# Fitting a nanobody to a bacterial VRR-NUC protein

A tyrosine sits on a strand in the middle of this binding site, offering a ring to pack against and a hydroxyl for hydrogen bonds. It belongs to our target, a bacterial VRR-NUC domain-containing protein, and the binder is a nanobody.

Target sequence: MLESKIEAKVTEYAKKQGLLVYKFTSPNNKGVPDRIFIYKGNVFFIEFKSARGRFSKLQKFTIEQIKNNSIAVYTVRNVQHGIRIIKNYVDREKLY

Starting nanobody: QVQLVESGGGLVQAGGSLKVSCAASGRDLSFYAMAWFRQAPGKEREFVSGINFRGSTLYADSVKGRFTISRDNTKNTVSLQMDSLKPEDTAVYYCAAREGPPPIPTNPNDYDYWGQGTQVTVSS

Predicted starting complex, target first:
């Protein structure tokens, strides 16, 4: 429940700030991150975990592949951290 | 939750070289912009160099060509190699970190975590 509550609060905040936020699934790959976020030319993912949540081998592999293609996958274990990431895209954005 | 510790400062003669390092603990640096700032007595803290998680770098004009920023993900460290040092490079050098988008901020207010600094003194 804590993981899903973290996800809901961060997602609600991001939508209020004008981000597009979708649940992200791949029928053939269960290792994909939980949510995709889109804002003004930026695409990034957040994987939500409880404080002690662990990554499967498939999750680790999938996240590394996404990172190797220059797309961020953030691991968020509390609401404050997730909100800080969203704010850093919205309030202090200096995009190239 | 992220702790940054600088090291490697010291006294060096003009024209010399020095390497400062920043070690992070509490979290890895995978999706952080890391930067070095410096502050001389009586001056505001100023941007020196930064590196993002994609490996792109940015340098202040005053250090371009003399300083090289790098990071080592296996050691969770960021380093600044400072060559051709000048007396005006004398300052406390601070490591800073910000998790988020790839662009490297140059404003110190955009950074979430800071080290305590390491003194670099360049004598003539």
């Amino acid at each position: 429940m804590l993981e899903s509550k973290i996800e809901a609060k961060v997602t609600e905040y991001a939508k209020k700030q004008g981000l597009l936020v979708y649940k992200f699934t791949s029928p053939n790959n269960k290792g994909v991150p939980d949510r995709i976020f889109i804002y003004k030319g930026n695409v990034f993912f957040i994987e939500f975990k409880s404080a002690r949540g662990r990554f499967s081998k498939l999750q680790k592999f999938t996240i590394e592949q996404i990172k190797n293609n220059s797309i961020a996958v953030y691991t968020v274990r509390n609401v404050q951290h997730g909100i800080r990431i969203i704010k850093n895209y919205v309030d202090r954005e200096k995009l190239y | 939750q992220v702790q940054l510790v600088e090291s490697g400062g010291g006294l060096v003669q003009a024209g010399g070289s020095l390497k400062v390092s920043c070690a992070a603990s509490g979290r890895d640096l995978s999706f952080y912009a890391m930067a070095w700032f410096r502050q001389a007595p009586g001056k505001e803290r100023e941007f020196v160099s930064g590196i993002n998680f994609r490996g792109s770098t940015l340098y202040a004009d005053s250090v371009k060509g003399r300083f090289t920023i790098s990071r080592d993900n296996t050691k969770n460290t960021v380093s600044l190699q400072m060559d051709s040092l000048k007396p005006e490079d004398t300052a406390v050098y601070y490591c800073a970190a910000r998790e988020g988008p790839p662009p490297i901020p140059t404003n110190p207010n955009d950074y979430d975590y800071w080290g305590q600094g390491t003194q670099v003194t360049v004598s003539s």

Every structure and outcome here comes from a model's assessment of the interface, and none is measured. Residues are numbered sequentially along each chain, without an antibody numbering scheme.

At the start, all three of the nanobody's binding loops reach the target. In CDR1, Phe31 lies against that tyrosine, Tyr74, and Ser30 hydrogen-bonds to target Lys67. CDR2 meets the target loop from Ser70 to Ala72, while CDR3 runs along the helix bearing His81, Arg84 and Asn88 toward the target's C-terminal end. Each step mutates the working design, meaning the best one so far.

## 1. Lysine at 98

With lysine in place of Arg98 in CDR3, the nanobody ranks worse. Arginine rests against target Asn88, whereas the lysine variant has no reliably predicted pose. Both side chains are positive, which suggests that charge alone does not account for arginine's contribution.

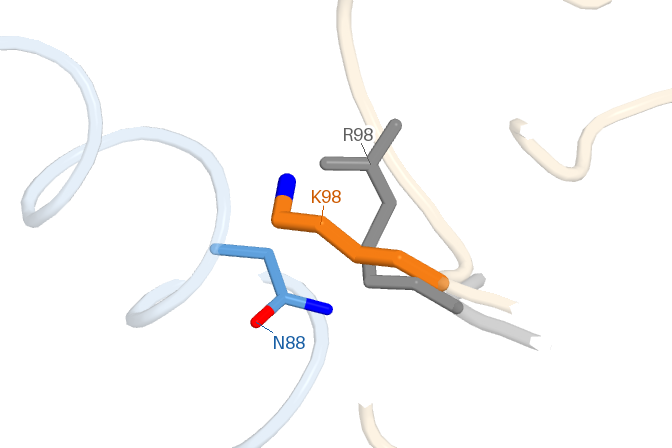
Lysine (orange) in place of Arg98 (gray), with target Asn88 (blue). Dashes in these pictures mark polar contacts in a single prediction; the description keeps to bonds found in a majority of the models.

## 2. Tryptophan at 53

Tryptophan in place of Phe53 in CDR2 ranks far better, and this variant becomes the working design. Phenylalanine touches only target Ala72, while tryptophan covers Ser70 as well. These small residues leave the target loop accessible, and the broader ring probably buries more of it.

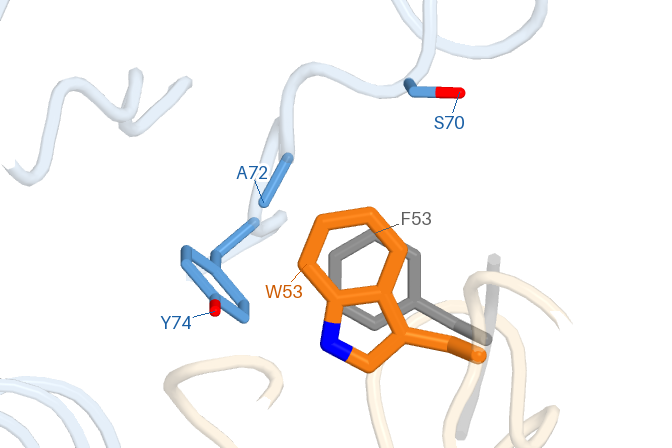
Tryptophan in place of Phe53, with target Ser70, Ala72 and Tyr74.

## 3. Three acidic residues of CDR3

Leucine in place of Glu99, with tyrosines in place of Asp110 and Asp112, comes out far behind in the prediction. Glu99 normally lies against target Tyr74, His81 and Ile85, hydrogen-bonding to His81 and, through its own backbone, to Asn88. Asp112 forms a salt bridge with target Arg84 and a hydrogen bond to Asn88, while Asp110 only grazes Leu95.

The variant cannot be placed with confidence. Losing the polar pairings at 99 and 112 is a plausible cause, though neither mutation is tested alone.

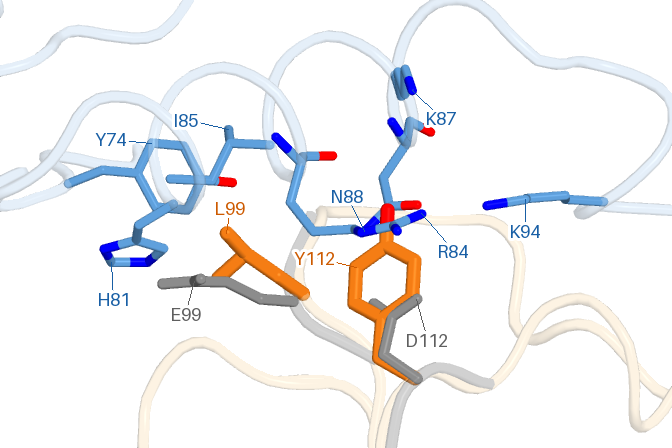
Leucine in place of Glu99 and tyrosine in place of Asp112, overlaid on the earlier pose near target His81, Arg84 and Asn88.

## 4. Serine at 27, tyrosines at 99 and 100

This step puts serine in place of Arg27 in CDR1 and tyrosines in place of Glu99 and Gly100 in CDR3. It ranks far lower. In the working design, Arg27 and Glu99 both touch target His81, and the Gly100 backbone hydrogen-bonds to Tyr74. No dependable pose emerges for the variant. Glycine lets a loop approach closely, so adjacent bulky rings may simply not fit.

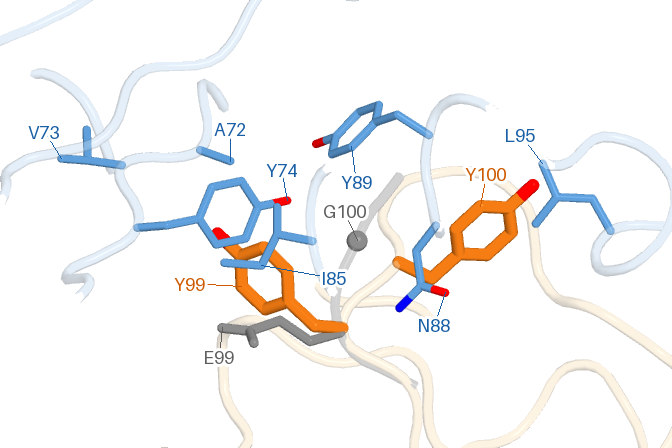
Tyrosines in place of Glu99 and Gly100, overlaid on the earlier pose near target Tyr74, Ile85 and Asn88.

## 5. Positions 31, 105 and 112

Tyrosine in place of Phe31, arginine in place of Pro105 and alanine in place of Asp112 are together predicted to be very harmful. Phe31 nestles against target Lys67, Ala72, Val73 and Tyr74, and CDR3's Pro105 leans on Leu95. The mutations bring polar groups to both largely nonpolar contacts and remove the acid that pairs with target Arg84. With the new pose uncertain, any of these could be responsible.

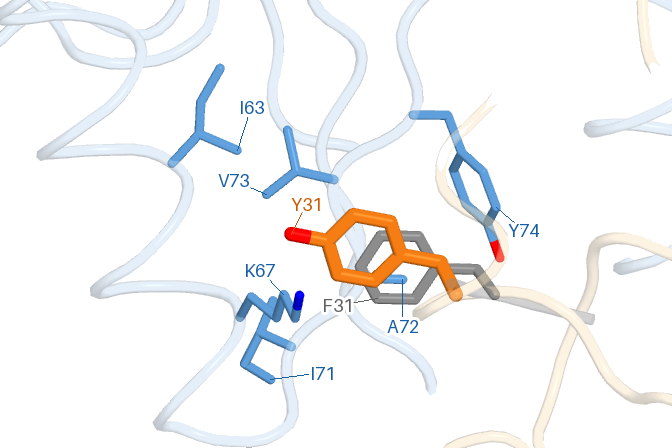
Tyrosine in place of Phe31, with target Lys67, Ala72, Val73 and Tyr74.

## 6. Isoleucine at 105

Isoleucine in place of Pro105 ranks lower. Where proline sits against target Leu95, isoleucine only brushes it, and a new hydrogen bond from binder Arg98 to the target's Asn88 backbone does not make up the difference. Proline's ring may hold CDR3 in a shape that a hydrophobic side chain alone cannot maintain.

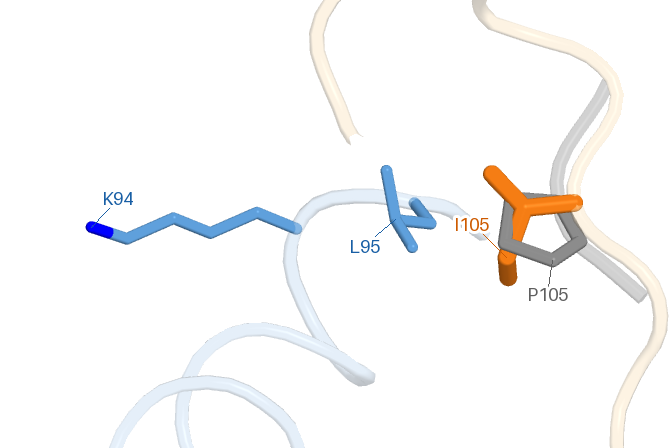
Isoleucine in place of Pro105, with target Lys94 and Leu95.

## 7. Positions 27, 101 and 103

The design ranks far worse with leucine in place of Arg27, histidine in place of Pro101 and tyrosine in place of Pro103. In the working design, Arg27 touches target His81, and CDR3's Pro101 fits against Asn88 and Tyr89. Pro103, which reaches target Leu95 and Tyr96 in the starting complex, now has no consistent partner. The variant's placement is unresolved, but replacing both prolines could disturb the loop's shape along with its packing.

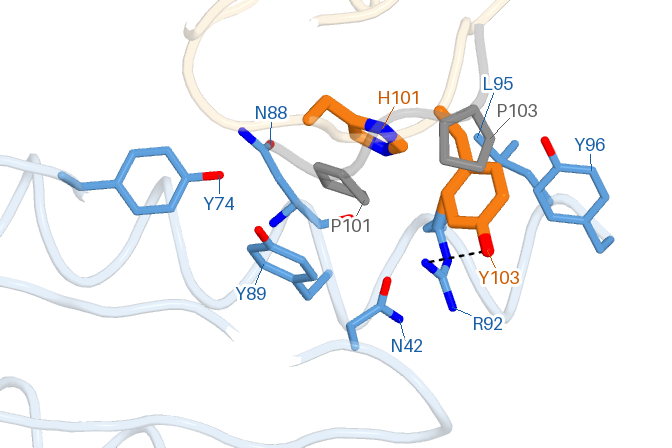
Histidine in place of Pro101 and tyrosine in place of Pro103, with target Asn88, Tyr89 and Leu95.

## 8. Positions 53, 101 and 109

Phenylalanine returns in place of Trp53, alongside tyrosines in place of Pro101 and Asn109, and predicted affinity is far lower. The new contacts cannot be trusted, but the reversal undoes the helpful mutation of step 2. Tyrosine at 101 may also crowd target Asn88 and Tyr89. Asn109, in CDR3, has no lasting contact to lose.

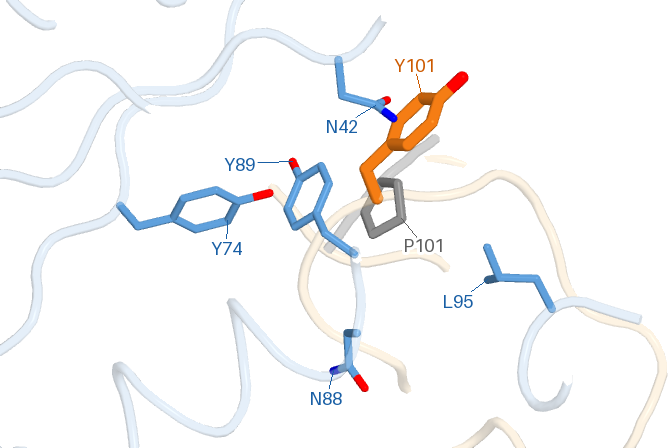
Tyrosine in place of Pro101, overlaid on the earlier pose near target Tyr74, Asn88 and Tyr89.

## 9. Leucine at 98

On its own, leucine in place of Arg98 ranks far worse. As with lysine, replacing the arginine that lies against target Asn88 leaves no convincing pose. In this version of CDR3, arginine may support the loop's conformation as well as touch the target.

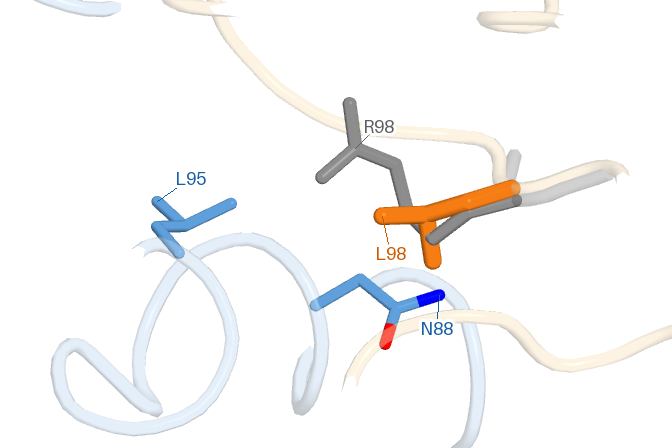
Leucine in place of Arg98, overlaid on the earlier pose near target Asn88 and Leu95.

## 10. Leucines at 98 and 103, serine at 110

Leucine in place of Arg98, leucine in place of Pro103 and serine in place of Asp110 come out ahead in the prediction. All three join Trp53 in the working design.

They converge on target Leu95. Leu98 keeps the Asn88 contact and reaches Leu95 too, and Leu103 packs there where proline had no steady hold. Ser110 settles against the same residue, which aspartate only skimmed, and hydrogen-bonds to the backbone of Lys94 and Leu95.

A small hydrophobic cluster with a polar edge seems to form. Since Leu98 alone is predicted to be very harmful, its effect appears to depend on its neighbors, and the gain cannot be assigned to any one mutation.

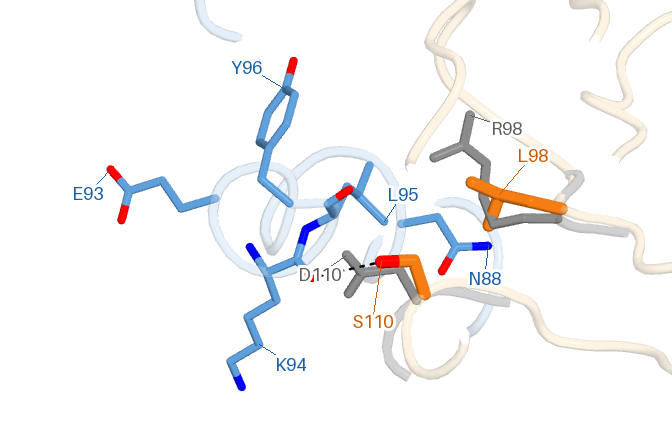
Serine in place of Asp110 and leucine in place of Arg98, with target Asn88, Lys94 and Leu95.

## 11. An aromatic mutation in each loop

Tryptophan in place of Phe31, with tyrosines in place of Arg54 and Leu98, ranks lower. Trp31 keeps phenylalanine's contacts, adding target Ile71 and a hydrogen bond to the Val73 backbone. Tyr54 engages target Ser70 as arginine does, through packing and a bond to its backbone. Tyr98 retains leucine's partners and bonds to the Asn88 backbone.

Binder Thr106 and Asn107 also gain contacts at the target's C-terminal end, while Trp53 loses Ser70. That loss may matter, but the contacts do not clearly explain the result.

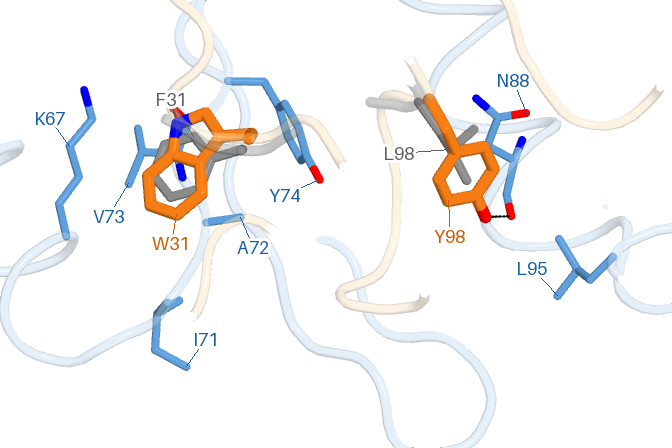
Tryptophan in place of Phe31 and tyrosine in place of Leu98, with target Ile71, Val73, Asn88 and Leu95.

## 12. Positions 27, 100 and 107

Serine in place of Arg27, tyrosine in place of Gly100 and leucine in place of Asn107 fall far behind in the prediction. Arg27 normally touches target His81, while CDR3's Asn107 makes only glancing contact with Lys94 and Tyr96. As in step 4, the pose is unreliable, this time with Glu99 intact. Crowding where Gly100 bonds to target Tyr74 is a reasonable suspect, but both steps also carry Ser27.

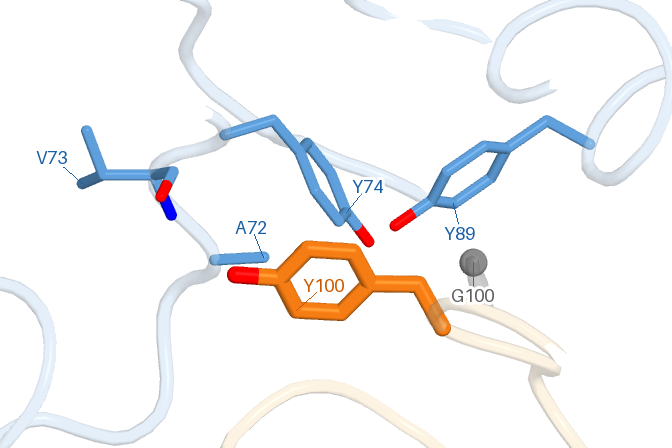
Tyrosine in place of Gly100, overlaid on the earlier pose near target Ala72, Val73, Tyr74 and Tyr89.

## 13. Phenylalanine at 32

Phenylalanine in place of Tyr32 in CDR1 is predicted to be harmless, ranking about the same, and is not carried forward. Neither ring consistently touches the target. Elsewhere, binder Phe31 gains target Ile71, Arg54 and Leu98 lose their packing against Ser70 and Leu95 respectively, and Ser110 loses its bond to Lys94, with little net effect.

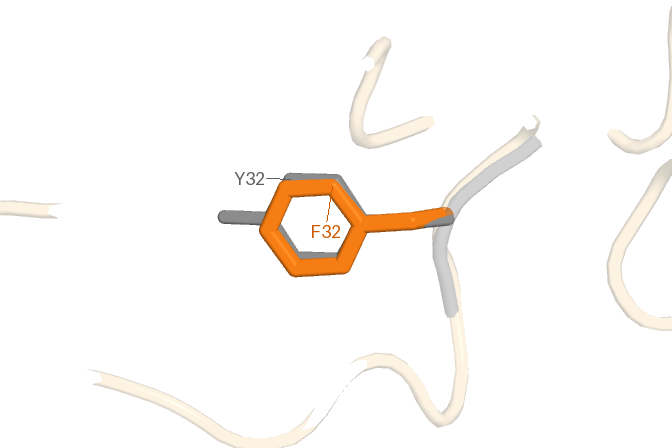
Phenylalanine in place of Tyr32, with no target residue near enough to draw.

## 14. Arginine at 53

Predicted affinity is far lower with arginine in place of Trp53. The ring covering target Ser70 and Ala72 is gone, and no clear pose results. A flexible, charged chain is probably a poor substitute for a flat surface here, consistent with the preference for tryptophan over the smaller phenylalanine.

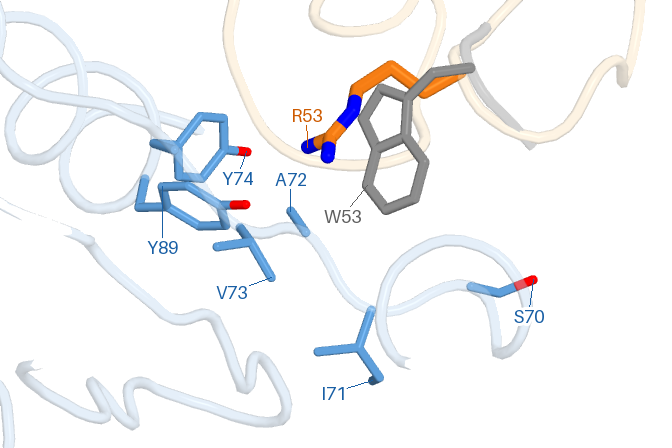
Arginine in place of Trp53, overlaid on the earlier pose near target Ser70, Ile71 and Ala72.

## 15. Valine at 101

Valine in place of Pro101 ranks far worse. Proline fits against target Asn88 and Tyr89, while the valine variant cannot be positioned reliably. Unlike steps 7 and 8, this one isolates the position. Valine is nonpolar and similar in size, so proline's ring shape or its restraint on the backbone is likely what matters.

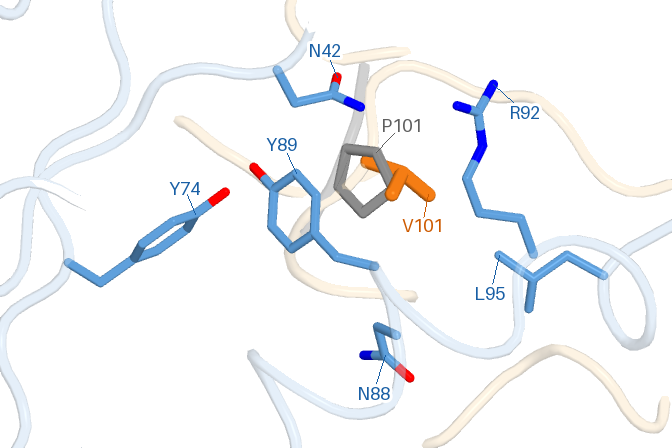
Valine in place of Pro101, with target Tyr74, Asn88 and Tyr89.

## 16. Positions 31, 98 and 110

Isoleucine in place of Phe31, lysine in place of Leu98 and methionine in place of Ser110 rank far lower. Ile31 keeps the same target partners, but Lys98 loses Leu95 and hardly reaches Asn88. Met110 gives up serine's hydrogen bonds and packing. Binder Asp28 gains a salt bridge to target Lys67 but also approaches the like-charged Glu64. Dismantling the cluster around Leu95 is a likely cause, though a cost from Ile31 cannot be excluded.

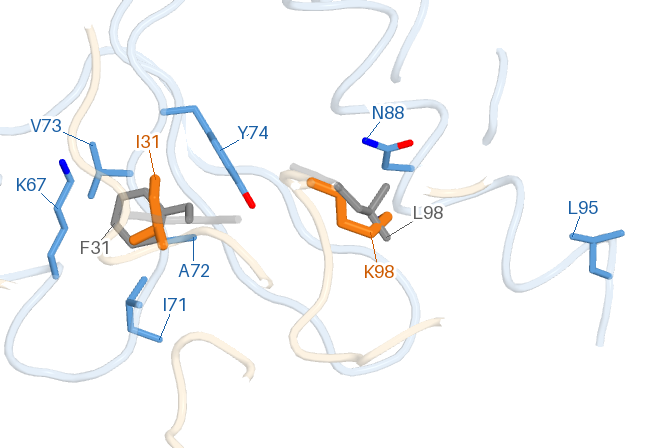
Isoleucine in place of Phe31 and lysine in place of Leu98, with target Lys67, Tyr74, Asn88 and Leu95.

## What this target wants

The best design overall comes from step 10 and carries Trp53, Leu98, Leu103 and Ser110. It ranks far better than the start, although its predicted interface is only moderately confident.

Final nanobody: QVQLVESGGGLVQAGGSLKVSCAASGRDLSFYAMAWFRQAPGKEREFVSGINWRGSTLYADSVKGRFTISRDNTKNTVSLQMDSLKPEDTAVYYCAALEGPPLIPTNPNSYDYWGQGTQVTVSS

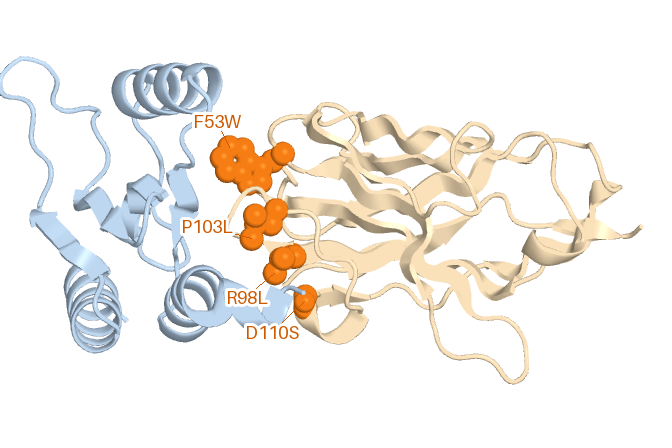
The final complex, with the target pale blue, the nanobody pale orange and the side chains that differ from the start as orange spheres.

The predictions most clearly favor a broad aromatic ring at binder position 53, over target Ser70 and Ala72. They also favor surrounding target Leu95 with leucines at 98 and 103 and a small hydrogen-bonding serine at 110, taken as a set. Proline is preferred at 101, against target Asn88 and Tyr89, and at 105, against Leu95.

The favored design also keeps Phe31, Glu99 and Gly100 around target Tyr74, Arg27 beside His81, and Asp112 paired with Arg84. The case for each is less direct, because they are only mutated in combination.

The predictions argue against arginine at 53, swapping out Pro101, and replacing Arg98 with leucine or lysine alone. More tentatively, they discourage bulky rings at 99 to 101 and removing the acids that face the target's helix.